The target is a type II toxin-antitoxin system VapC family toxin from Gemmataceae.

Target sequence: MLYLLDTDTFSLYLRGHLKVLGQVINHPASDLAVPIISVEELWSGWWTATRQAKSTGQAAYAYDQLTGTINELKNWLVVSFPDPAILRYHGLQRQKLNIGGNDLKIAAIALELSAVVVTRNTRDFGRVAGLALEDWSQ

Starting binder: GRRFMSRGILLVIARMLKRAGKRKPLSPEIRKILENIEKAAENGEDPEEYISPQELREAVRWLMENA

In silico complex, binder last:
Amino acid sequence: MLYLLDTDTFSLYLRGHLKVLGQVINHPASDLAVPIISVEELWSGWWTATRQAKSTGQAAYAYDQLTGTINELKNWLVVSFPDPAILRYHGLQRQKLNIGGNDLKIAAIALELSAVVVTRNTRDFGRVAGLALEDWSQ
Amino acid sequence: GRRFMSRGILLVIARMLKRAGKRKPLSPEIRKILENIEKAAENGEDPEEYISPQELREAVRWLMENA
Repeated sequence: MLYLLDTDTFSLYLRGHLKVLGQVINHPASDLAVPIISVEELWSGWWTATRQAKSTGQAAYAYDQLTGTINELKNWLVVSFPDPAILRYHGLQRQKLNIGGNDLKIAAIALELSAVVVTRNTRDFGRVAGLALEDWSQ
Repeated sequence: GRRFMSRGILLVIARMLKRAGKRKPLSPEIRKILENIEKAAENGEDPEEYISPQELREAVRWLMENA
């Protein structure tokens, strides 16, 4: 069973959130993945943080966080957003589920892979029919 | 499977164990795990020689119960 961690859950892992950390440790690495969408979001957050830094200390912290993220991602399967998943995403968009665009892309990837989405946002992801969900922060 | 957690994650776990140890003495088993985590973080080339996934699970379980 493949588990696809959303951006928020992977961020909790990076910060050492105990329940998420315990779940990651208890799953074989071959069952764990991060979607490229989440990598894109983490990079965008870093880019914003560096532009808004008001001190060399704030800048160094932002670069240290990105460095730590990149080094940890070497241990993870990162899943792309291929043509079949993009087509599914367009289909989900037509359902007008009032779900953020990046979350909907993650859902589309998970449906194509028959993966479980690991998220704290079970309300929004729950609007996607057929999507298996877990919250590892609880 | 997956290689090993990054040095950063190991240091986060070590800091949590040290903080918990100030409030409640660590058992011999947990003290050994902390020592092994620190050796793994210090020796960046082969952390798996010093700490196992099983030991990390035990440390995290202990933290959830006692910290």

All structures and effects on binding described here are computed predictions, not laboratory measurements.

The first candidate carries R2Y, in the binder's opening loop, where the arginine rests against the target's A29 and N75. Here the mutation keeps predicted binding about steady. The tyrosine meets target H27 instead, while binder G1 and R3 form hydrogen bonds to the backbone of A29, perhaps compensating. The starting binder remains the parent sequence, on which new mutations are made.

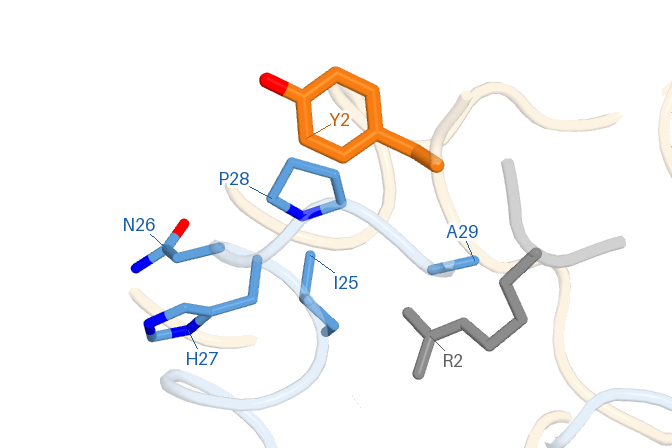
R2Y near target H27 and A29, with the old binder laid onto the new pose, the old side chain gray, the new one orange and target residues blue. The close-ups each come from a single predicted structure, whose polar contacts are dashed; the text counts only contacts that most of the models share.

F4I changes a loop residue whose backbone forms a hydrogen bond with target N75. The mutation is roughly neutral for modelled binding and is not kept. I4 makes no lasting contact, while binder I9 gains one with target E72. The aromatic ring therefore seems dispensable.

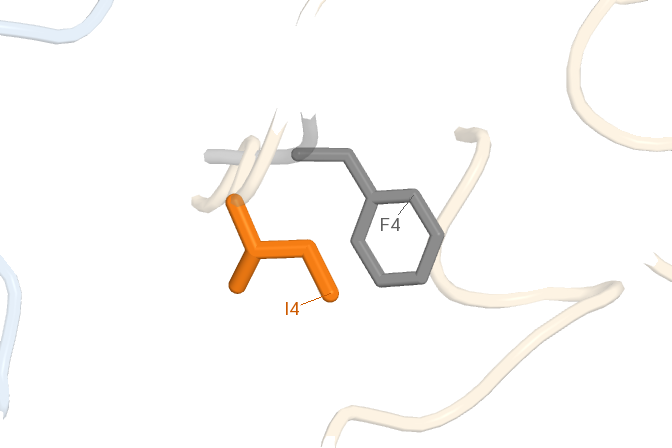
F4I, with no target residue near enough to draw.

R3Y replaces a loop arginine that only grazes target N75. With the parent sequence as the baseline, it lowers predicted affinity. The tyrosine lies against target N26, H27 and P28, but the binder shifts, losing backbone hydrogen bonds to target N75 and E72. The new packing may not repay that disruption.

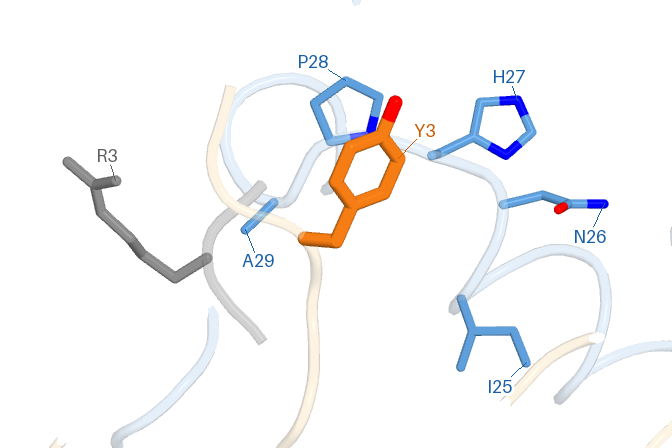
R3Y beside target N26, H27 and P28, with the old binder laid onto the new pose.

In the binder's third helix, R57E reverses the charge of a residue lying against target I25 and N26. Its computed affinity comes out behind that of the parent sequence. The glutamate forms a hydrogen bond with N26 but leaves I25, suggesting that covering this hydrophobic side chain matters more.

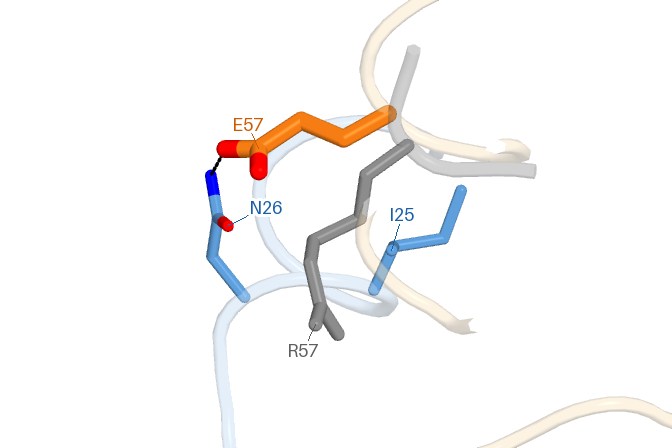
R57E beside target I25 and N26.

The next candidate pairs R3K in the loop with L56E in the third helix, where the old residues brush target N75 and I25, respectively. The predicted verdict is a loss. K3 settles against target A29 and N75, but E56 finds no stable partner, and other binder residues lose contacts with target L21, I25 and N26. A charge near hydrophobic I25 may be costly, though neither mutation is tried alone.

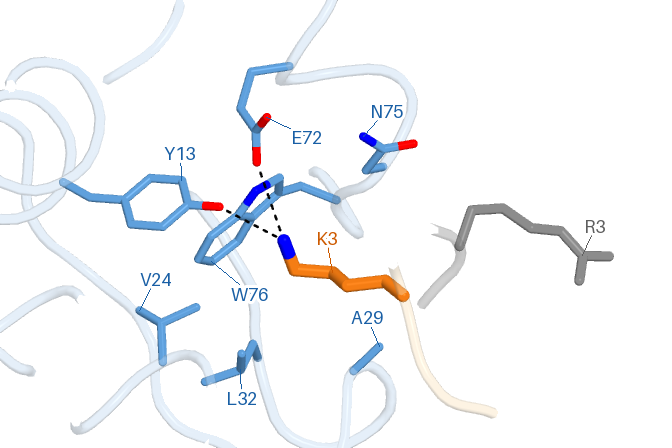
R3K with target residues including A29, N75 and W76.

M5L alters a loop residue nestled against target Y13, L21 and I25, and accompanies P53K, at a third-helix position that skims I25. With both present, the binder's hold is expected to tighten. L5 keeps Y13 and I25, while K53 only brushes the target. Binder R3 gains a hydrogen bond to the backbone of target N75, as binder F4 and S6 lose their backbone bonds to the target. Leucine may seat the loop better, or removing proline may steady the helix, but the effects cannot be separated. This candidate becomes the parent sequence.

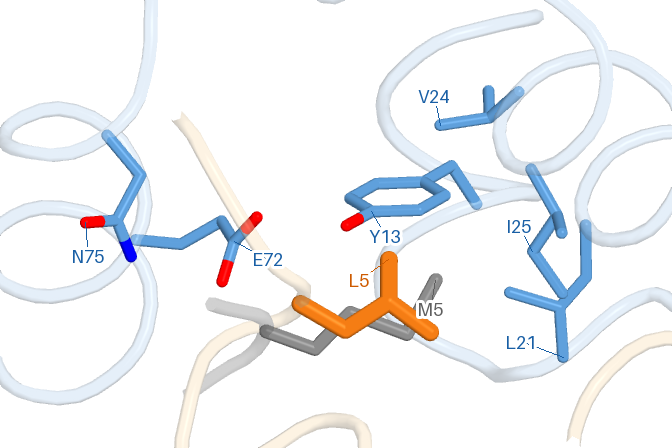
M5L among target Y13, L21 and I25.

I9T puts a smaller, polar residue in the first helix, where isoleucine presses against target Y13 and L14. Here the mutation sharply lowers predicted binding. Threonine keeps Y13 and forms a hydrogen bond with target E72, but loses L14, and binder R3 loses contacts too. The polar bond appears a poor substitute for isoleucine's hydrophobic fit.

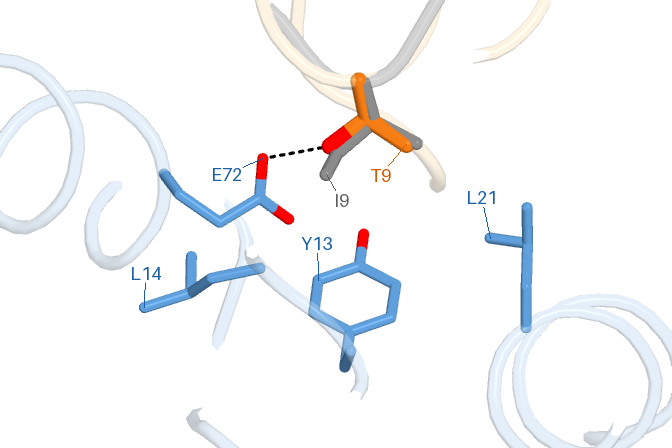
I9T near target Y13, L14 and E72.

K53M and R57F come together in the third helix. The lysine grazes target I25 and H27, while the arginine covers I25 and forms a hydrogen bond with target N26. The pair is unfavorable for modelled binding. Both new side chains contact I25, and F57 also meets N26, but its ring cannot supply that hydrogen bond. Extra hydrophobic contact may not offset removing two positively charged groups.

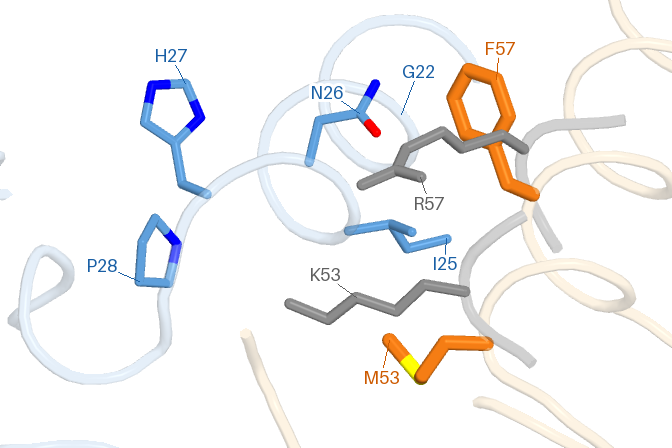
R57F and K53M near target I25, N26 and H27.

R3W is combined with V60E. Binder R3 now bonds to the backbone of target A29 and N75 and leans on both and on W76, while V60, in the third helix, sits against target L18 and L21. Relative to the parent sequence, predicted affinity falls steeply. No reliable pose emerges, so new contacts cannot be read. Losing arginine's hydrogen bonds and placing a charge against leucines are both plausible causes.

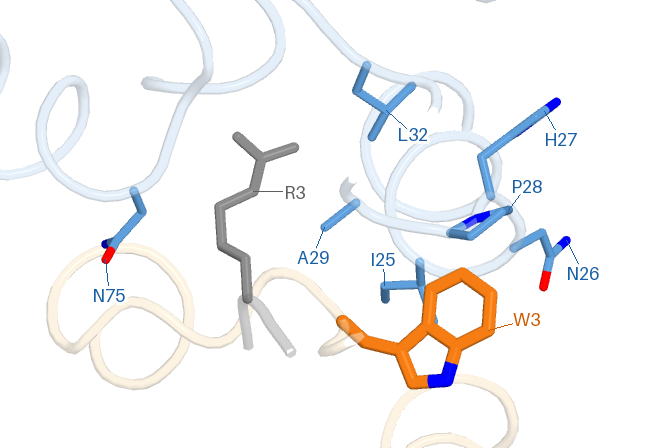
R3W near target A29 and N75, with the variant laid onto the earlier design's pose.

I9L swaps the isoleucine against target Y13 and L14 for its isomer. The variant's computed affinity comes out far behind. The binder shifts, L9 lands on target I25, and binder R3 loses its grip on target A29 and N75. Since hydrophobicity hardly changes, side-chain shape probably matters here.

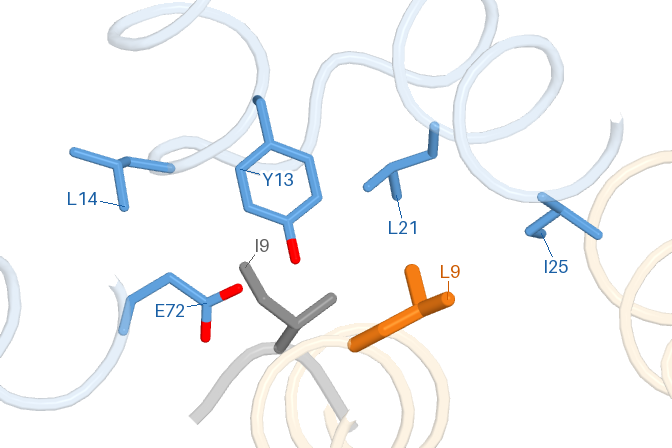
I9L with target Y13, L14 and I25.

M16I and L63I alter residues in the first and third helices that both touch target L18. The predicted verdict is a large loss. I63 maintains that contact, but I16 only skims target G16 and L18, and the binder's loop contacts rearrange. Isoleucine may lack the reach needed at position 16, although either mutation could contribute.

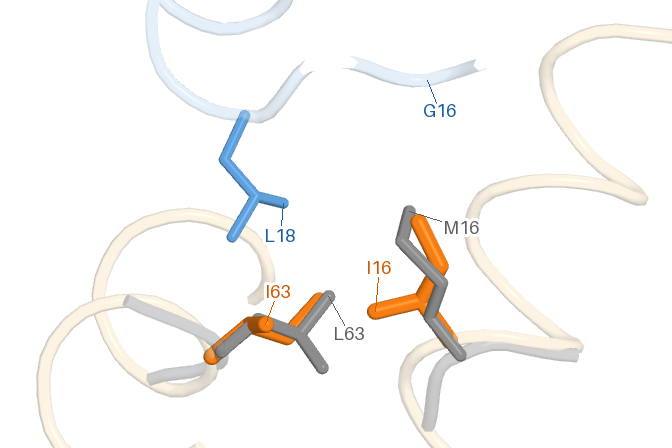
M16I and L63I around target G16 and L18.

R3Y and L5W bring aromatic rings into the loop, where arginine engages target A29, N75 and W76, and leucine meets target Y13 and I25. With both present, the binder's hold is expected to loosen greatly. Y3 hardly reaches A29, and W5 has no persistent contact. The loop may be unable to seat both bulky rings.

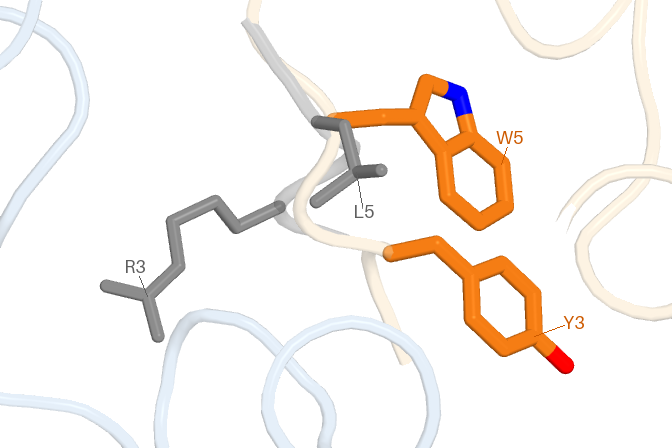
R3Y and L5W, with the old binder laid onto the new pose and no target residue near enough to draw.

R19E reverses a charge in the first helix, at a position without lasting target contact. Here the mutation leaves predicted binding about level. The glutamate also finds no partner, which probably explains the tolerance, although binder M16 gains contact with target G16. The parent sequence is unchanged.

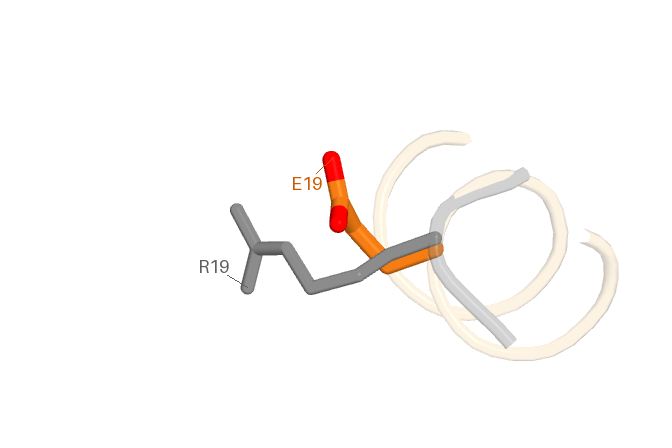
R19E, with no target residue close enough to show.

K53Y replaces the lysine that lightly touches target I25 and H27. It is unfavorable for computed binding. The tyrosine merely brushes I25, binder L5 loses target Y13, and binder R57 trades its hydrogen bond to target N26 for packing. The cost may lie in these indirect changes.

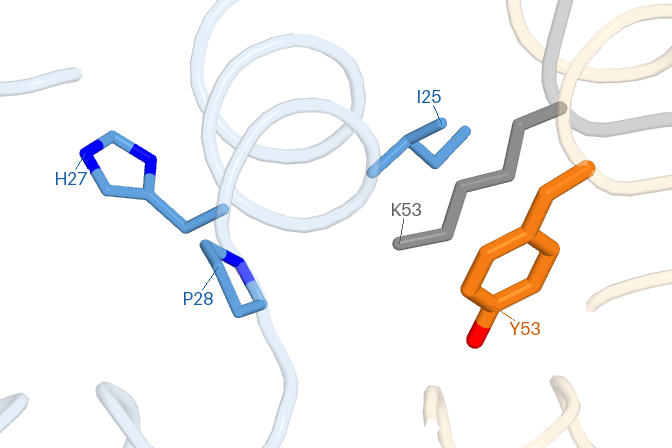
K53Y near target I25, H27 and P28.

M16Y places a ring where methionine rests on target L18. Against the parent sequence, it lowers predicted affinity. The tyrosine keeps L18 and adds a hydrogen bond to the backbone of target G16, while binder I9 and K53 also gain contacts. These gains do not explain the decline.

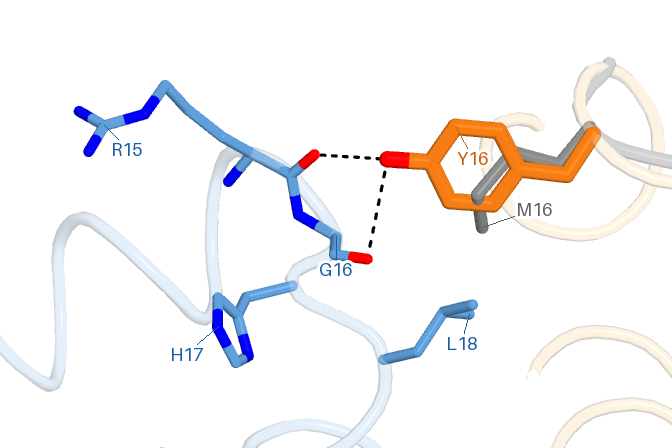
M16Y beside target G16 and L18.

G1S changes the binder's first residue, which has no settled contact, while I9K replaces the isoleucine on target Y13 and L14. This candidate's modelled affinity comes out behind. S1 stays free, whereas K9 keeps both contacts, reaches target L21, bonds to the backbone of L14 and forms a salt bridge with target E72. Partly burying a charge may cancel those gains, and binder V60 loses L21, but the effect of G1S is not isolated.

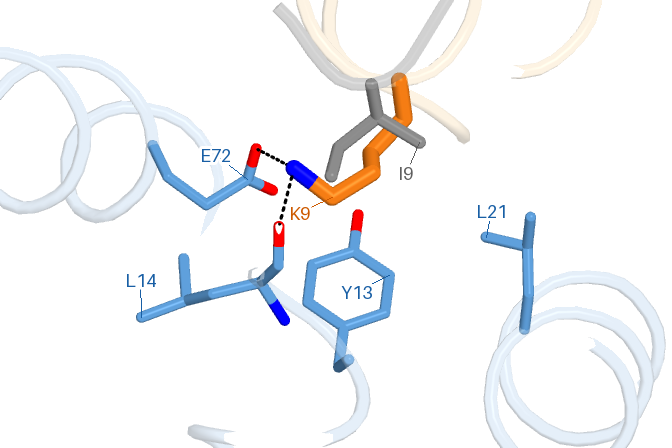
I9K among target Y13, L14, L21 and E72.

M16Y returns alongside L63M, again changing two residues that contact target L18. The predicted verdict is a heavy loss, with no dependable pose to inspect. Because M16Y alone costs less, L63M appears to add harm, at least alongside the tyrosine.

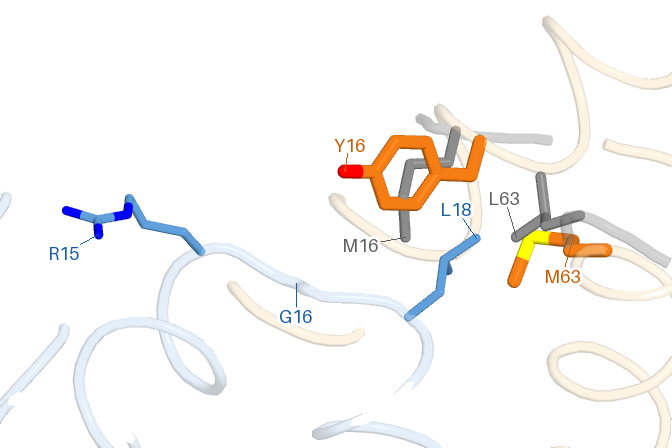
M16Y and L63M with target R15, G16 and L18.

V12L lengthens a first-helix residue that just reaches target L14, R15 and G16. With it present, the binder's hold is expected to tighten. Leucine settles against R15 and G16, probably filling space that valine leaves open. Binder K53 gains a hydrogen bond to the backbone of target H27, and binder L56 meets target I25, though binder R3 loses its bond to target N75. The mutation is kept.

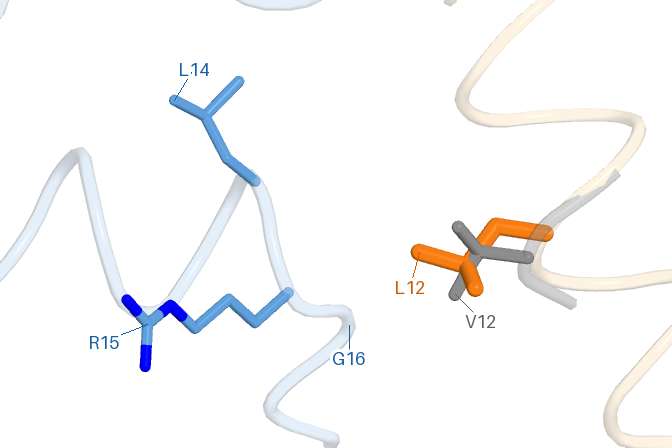
V12L beside target L14, R15 and G16.

The best design overall carries M5L, V12L and P53K, and is predicted to bind far better than the start, with a confidently modelled interface.

Final binder: GRRFLSRGILLLIARMLKRAGKRKPLSPEIRKILENIEKAAENGEDPEEYISKQELREAVRWLMENA

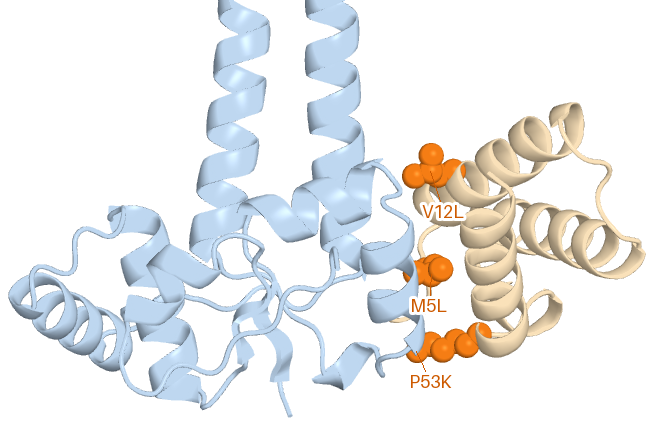
The final complex, with the target pale blue, the binder pale orange and side chains that differ from the start as orange spheres.

The predictions favor a binder that covers the target's Y13, L18, L21 and I25 with well-fitted, nonaromatic hydrophobic side chains. On the binder, L5 and I9 cover Y13, while M16, V60, L63 and M64 surround L18. Binder I13 and V60 meet L21, and L5 and L56 meet I25. Isoleucine is preferred at position 9, methionine at 16, and leucine at 12, where it extends the interface over target R15 and G16.

Around that patch, the favored design keeps polar residues: binder R3 by target A29, S6 by target E72, K53 by the backbone of target H27, and R57 across target I25 and N26. The predictions discourage tyrosine at binder positions 3, 16 and 53, and glutamate at 57. They also weigh against glutamate at 56 or 60, tryptophan at 5 and replacing L63, though that evidence comes from paired mutations. Additional hydrogen bonds alone do not ensure better predicted binding, especially when they come at the expense of the existing hydrophobic fit.